Mutating a nanobody against the methyltransferase CbiT

The target is CbiT, a subunit of precorrin-6Y C5,15-methyltransferase (decarboxylating) from Limosilactobacillus reuteri: MRDDEFLRNKVPMTKSEVRAISIDKLELNDKNTFLDIGAGTGSISIQAAREFPNLNVTAIEMNNAGIDIIKQNINKFNLHNINLIKGIAPQDIPNQKYDAIFVGGSGAQLDGIVKFASTHLNVNGTIVLNFILFENAMQVEKLLTSAGFKEIEMVEVGVLRWHQLGKGHFFKPNNPTIIVNAKK

The starting binder is a nanobody: QVQLQESGGGLVQPGGSLRLSCAASGFTISNSIMSWVRQAPGEGREWVSVINVKTGITYYVDSVKGRFTIARDNVKNTLYLLMDSLKSDDTAVYYCAKISDDDDDDDVVYWGQGTQVTVSS

The site centres on the strand and loop residues of the target from R161 to P176, with R8, M13, K15 and I132 nearby. The nanobody's framework covers target L165 through F170, CDR1 and CDR2 gather around target P173, and an aspartate-rich CDR3 faces target R161 and K172. Numbering runs sequentially along each chain and follows no antibody scheme.

None of these nanobodies has been made or assayed, so every structure and outcome is a prediction. Each mutant is built on the running best, initially the starting design.

Problem: What does D103G, in the binder's CDR3, do?

Solution: By the model, the mutant is less likely to bind. D103 forms a salt bridge with target R161 and a hydrogen bond with target N174, though it also sits near the like-charged target D3. Glycine has no side chain to make those bonds, and the mutant cannot be placed reliably.

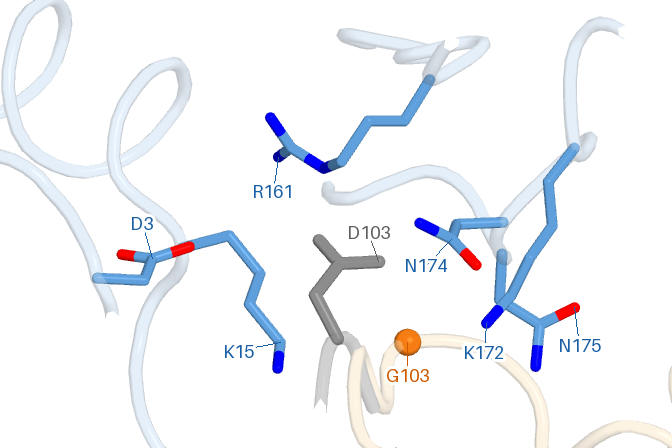
D103G laid onto the earlier pose, with the old side chain gray, the new residue orange and target residues, including D3, R161 and N174, blue. Here and below, any dashes link polar atoms that lie close in one sampled model; a bond that most other predictions lack is treated as absent in the text.

Problem: How does the CDR3 mutation S100Q fare?

Solution: It makes binding less likely in the model. S100 hydrogen-bonds to target K172 through its backbone, which glutamine could also do. The mutant's position is uncertain, and that contact does not explain the setback.

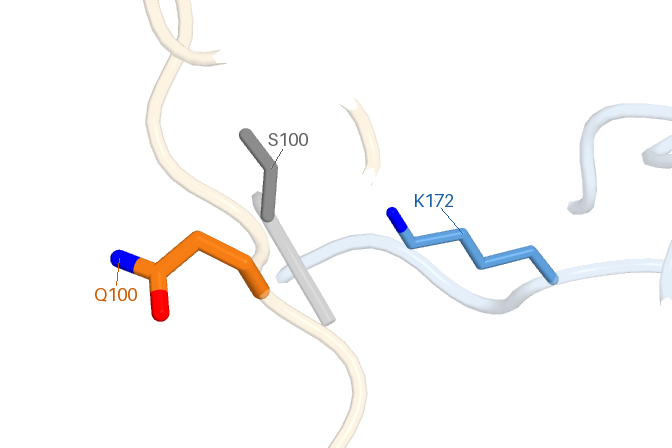
S100Q beside target K172.

Problem: What happens with D103V, a branched hydrophobic residue in CDR3?

Solution: The predicted chance of binding falls, and no dependable pose emerges. Valine retains some bulk but cannot replace aspartate's bonds to target R161 and N174. Since glycine also loses, the acidic group probably matters more than filling the space.

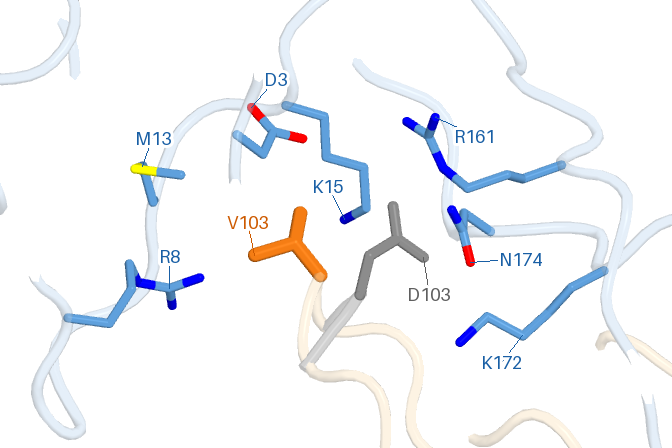
D103V among target K15, R161, K172 and N174.

Problem: Does V108I, late in CDR3, change anything?

Solution: Yes, the model finds this nanobody less likely to bind. V108 only grazes target L165. Isoleucine adds a carbon near that hydrophobic residue, but with no trustworthy mutant complex, the cause of the loss is unclear.

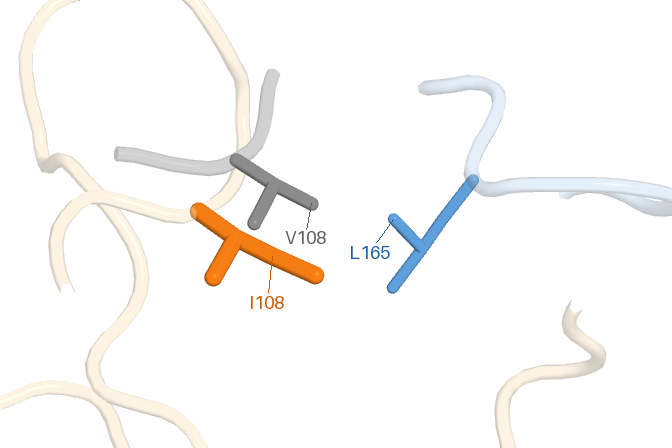
V108I next to target L165.

Problem: What comes of putting an aromatic ring in CDR3 with D101Y?

Solution: Binding becomes less likely, by the model. D101 lies at the fringe of target K15, K172, N174 and N175, while tyrosine's contacts are unresolved. Removing a negative charge near those lysines may cost some attraction.

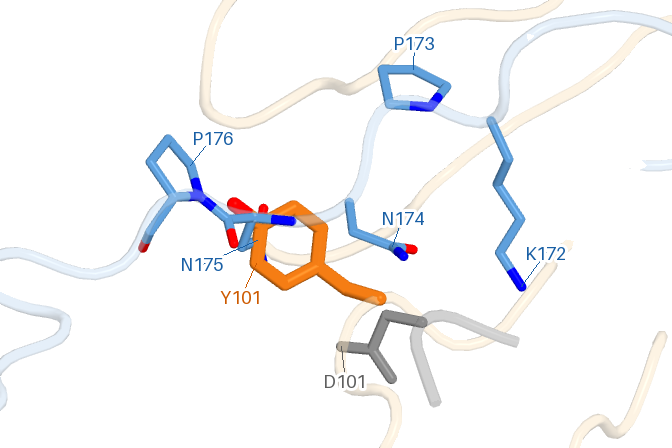
D101Y laid onto the earlier pose, with target K172 through P176.

Problem: How does the neighbouring CDR3 position respond to D102I?

Solution: This mutant is predicted to be less likely to bind. D102 makes only glancing contact with target R8, K15 and K172, but all are positively charged. Isoleucine plausibly suits such surroundings less well, although the model cannot say where it ends up.

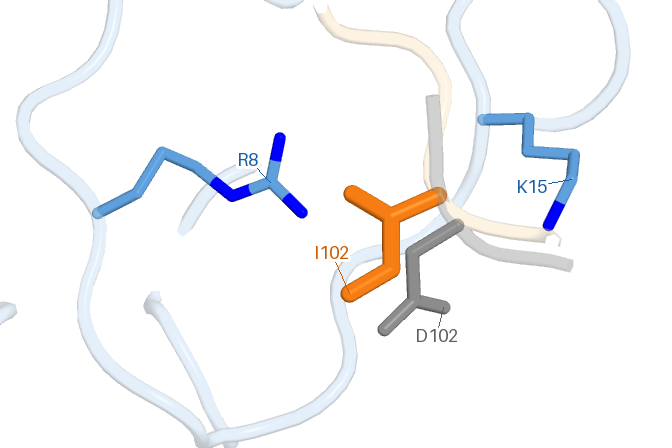
D102I with target R8 and K15.

Problem: What does reversing a CDR3 charge with D101K do?

Solution: It lowers the modelled likelihood of binding and leaves the pose in doubt. Lysine brings a positive charge to where aspartate skirts target K15 and K172. Both lysine and tyrosine remove the acid, which suggests a shared cause.

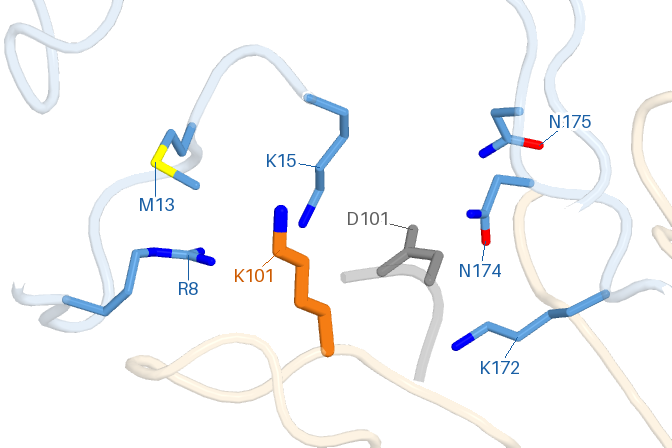
D101K laid onto the earlier pose, near target K15, K172, N174 and N175.

Problem: How does V50L, in CDR2, compare with the running best?

Solution: The model rates it less likely to bind. V50 rests against target F170 and P173. Leucine is also hydrophobic but reaches farther, so crowding is possible, though there is no firm structure to confirm it.

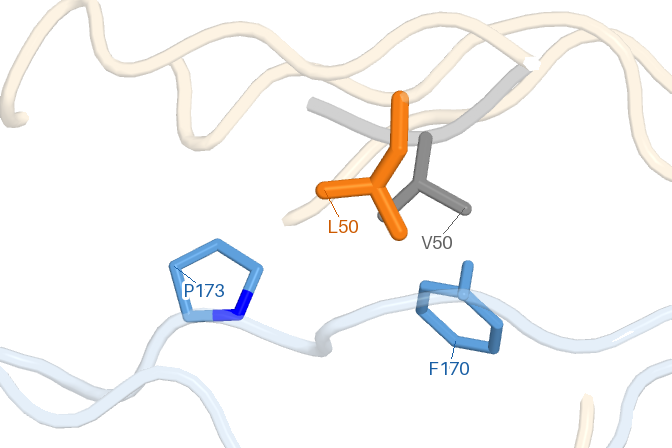
V50L beside target F170 and P173.

Problem: What follows from the CDR2 mutation N52L?

Solution: The computed odds of binding drop. N52 lies against target P173 and hydrogen-bonds to its backbone and to target N175. Leucine is similar in size but has no amide for those bonds, which may be why the mutant finds no convincing placement.

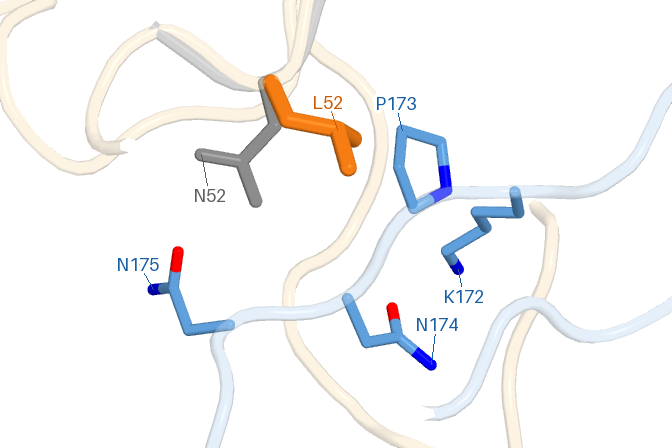
N52L laid onto the earlier pose, with target K172 through N175.

Problem: What is the effect of swapping isomers in CDR1 with I33L?

Solution: By the model, the leucine version is less likely to bind. I33 nestles against target K172, P173 and N174, whereas leucine's contacts cannot be assigned. Only the branching changes, so shape appears to matter here.

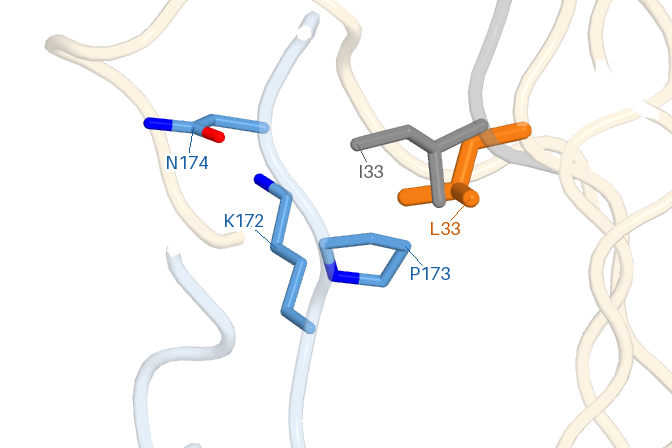
I33L with target K172, P173 and N174.

Problem: Where does N31T, also in CDR1, leave the design?

Solution: It leaves it less likely to bind, according to the model. N31 merely brushes target N175, and the threonine mutant has no settled pose. So faint a contact offers little explanation.

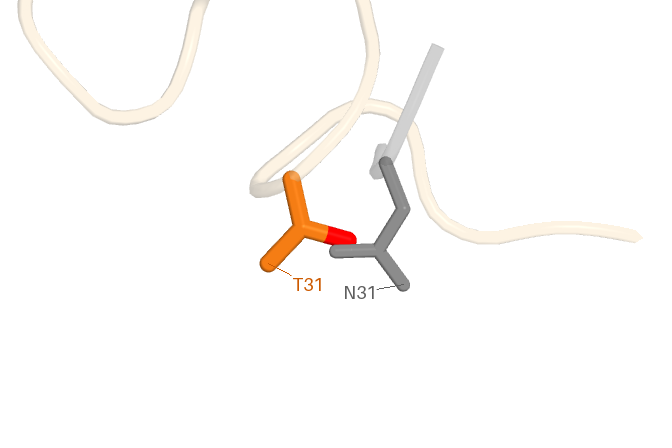
N31T, with no target residue close enough to be drawn.

Problem: What if CDR1 takes a polar ring through I33H?

Solution: The prediction is that binding is less likely. Histidine's flat ring may fit target K172, P173 and N174 less well than isoleucine does, but the mutant complex is too uncertain to show this.

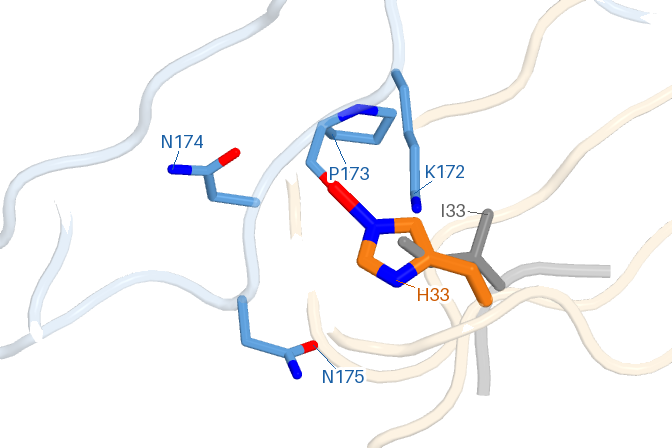
I33H near target K172 through N175.

Problem: How does a smaller side chain, I33V, do at that position?

Solution: Valine is also less likely to bind in the model, with no reliable placement. It keeps isoleucine's branching but offers one carbon fewer to the surface around target P173. Together, the mutants at position 33 suggest that both reach and shape count.

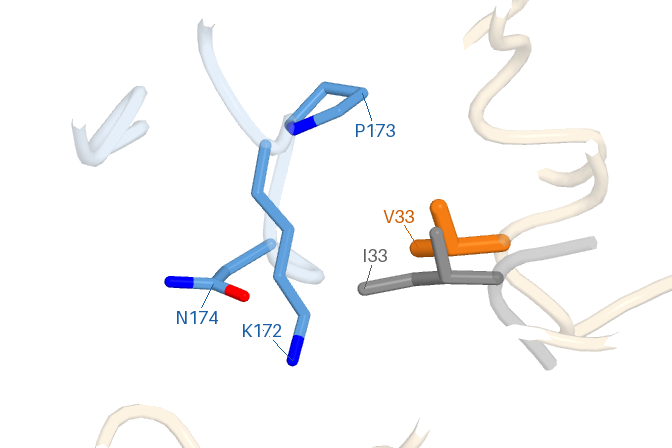
I33V beside target K172, P173 and N174.

Problem: What does I99Q bring at the start of CDR3?

Solution: It brings a lower predicted likelihood of binding. I99 presses against target F170 and K172. Glutamine's position is undetermined, but its polar amide is probably a poorer partner for the phenyl ring and the lysine's hydrocarbon stem.

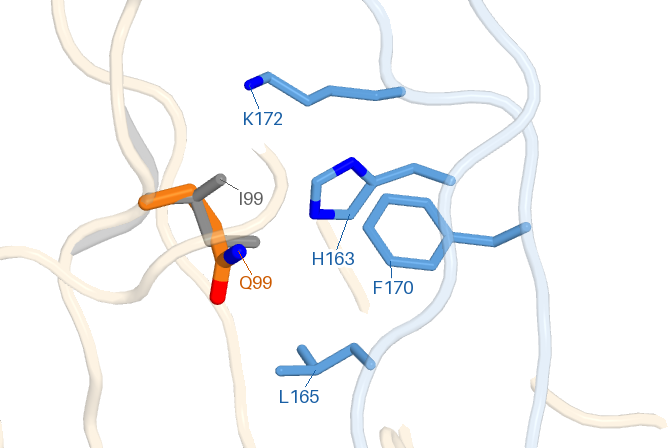
I99Q laid onto the earlier pose, with target H163, L165, F170 and K172.

Problem: How does K54T, in CDR2, turn out?

Solution: The model judges it less likely to bind, so the starting design remains the running best. K54 donates a hydrogen bond to the backbone of target I132. Threonine may be too short to reach, although no clear pose is available to check.

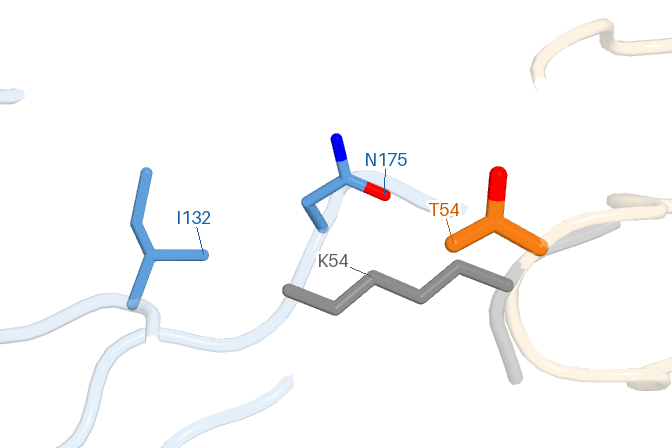
K54T with target I132 and N175.

Problem: What happens when CDR2 carries Y59L?

Solution: By the model, this mutant is far more likely to bind, and it becomes the running best. Y59 lies against target L160 and F171, whereas L59 meets target F170, which binder W47 and V50 also touch. Leucine may help complete a compact hydrophobic cluster around that ring.

Some contacts disappear elsewhere: binder I33 leaves target N174, binder I99 leaves target K172, and binder D103 loses its hydrogen bond to target N174. The large gain despite those losses suggests that these particular contacts are dispensable.

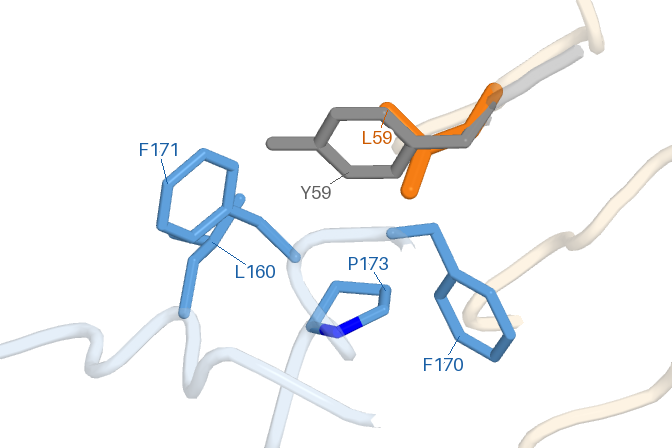
Y59L among target L160, F170, F171 and P173.

Problem: What does S100Q do in CDR3 with Y59L in place?

Solution: Now it makes the nanobody more likely to bind, by the model, and it is kept. Q100 has the same backbone hydrogen bond to target K172 as serine, and the changes appear in its neighbours. Binder D101 gains packing against target N174 and loses a backbone hydrogen bond to target K15. Binder D102 settles against target K15 and R161 while giving up a salt bridge to target R8, and binder D103 no longer leans on target R161.

Glutamine therefore seems to act indirectly, by rearranging the acidic loop. The same mutation loses in the starting design, so its predicted benefit depends on Y59L.

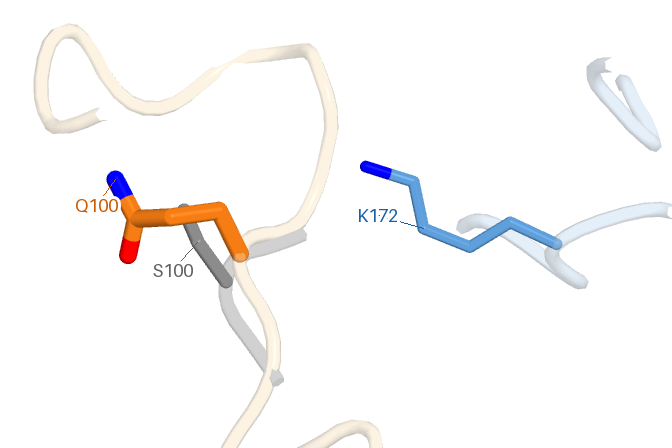
S100Q in the Y59L design, beside target K172.

The best design overall carries Y59L and S100Q. The model is confident in its interface and finds it far more likely to bind than the starting nanobody.

Its sequence is: QVQLQESGGGLVQPGGSLRLSCAASGFTISNSIMSWVRQAPGEGREWVSVINVKTGITLYVDSVKGRFTIARDNVKNTLYLLMDSLKSDDTAVYYCAKIQDDDDDDDVVYWGQGTQVTVSS

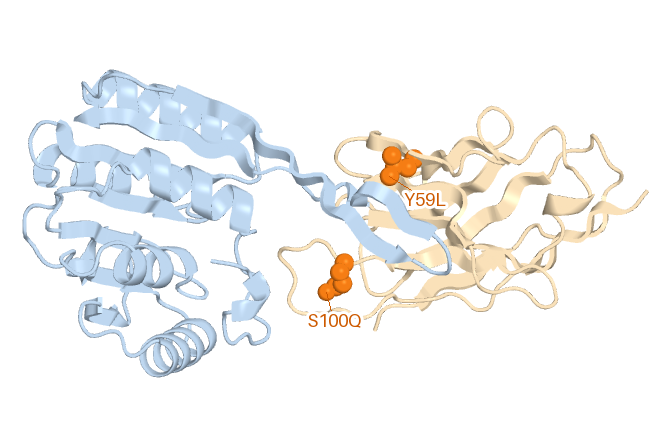
The whole final complex, with the target pale blue, the binder pale orange and the changed side chains, L59 and Q100, as orange spheres.

The predictions favor a binder that covers target L165, F170 and P173 with well-fitted hydrophobic side chains. Binder V37, W47, I99, V109 and W111 surround the leucine, binder W47, V50 and L59 meet the phenylalanine, and binder I33, V50 and I57 cover the proline. Leucine in place of tyrosine at binder position 59 gives the largest gain, while isoleucine at 33 and 99 and valine at 50 and 108 beat the alternatives tried.

Around that core, they favor polar side chains that can reach the target's backbone, as binder N52 does at target P173 and binder K54 at target I132. Binder E43 and R45 hold target K167 by a salt bridge and a backbone hydrogen bond respectively, though no mutant tests them.

The target's basic patch appears to want an acidic CDR3. In the final model, binder D101 and D103 form salt bridges with target K15, binder D102 with target R161 and K172, and binder D105 with target R8. Glutamine at binder position 100 is favored alongside L59 but not Y59.

The changes to avoid in the binder, by these predictions, are removing the acids at 101 to 103, replacing the hydrogen-bonding side chains at 52 and 54, reshaping the hydrophobic residues at 33, 50 and 108, and introducing glutamine at 99 or threonine at 31. All of those results come from the starting design, and S100Q shows that a verdict can change once another part of the interface does.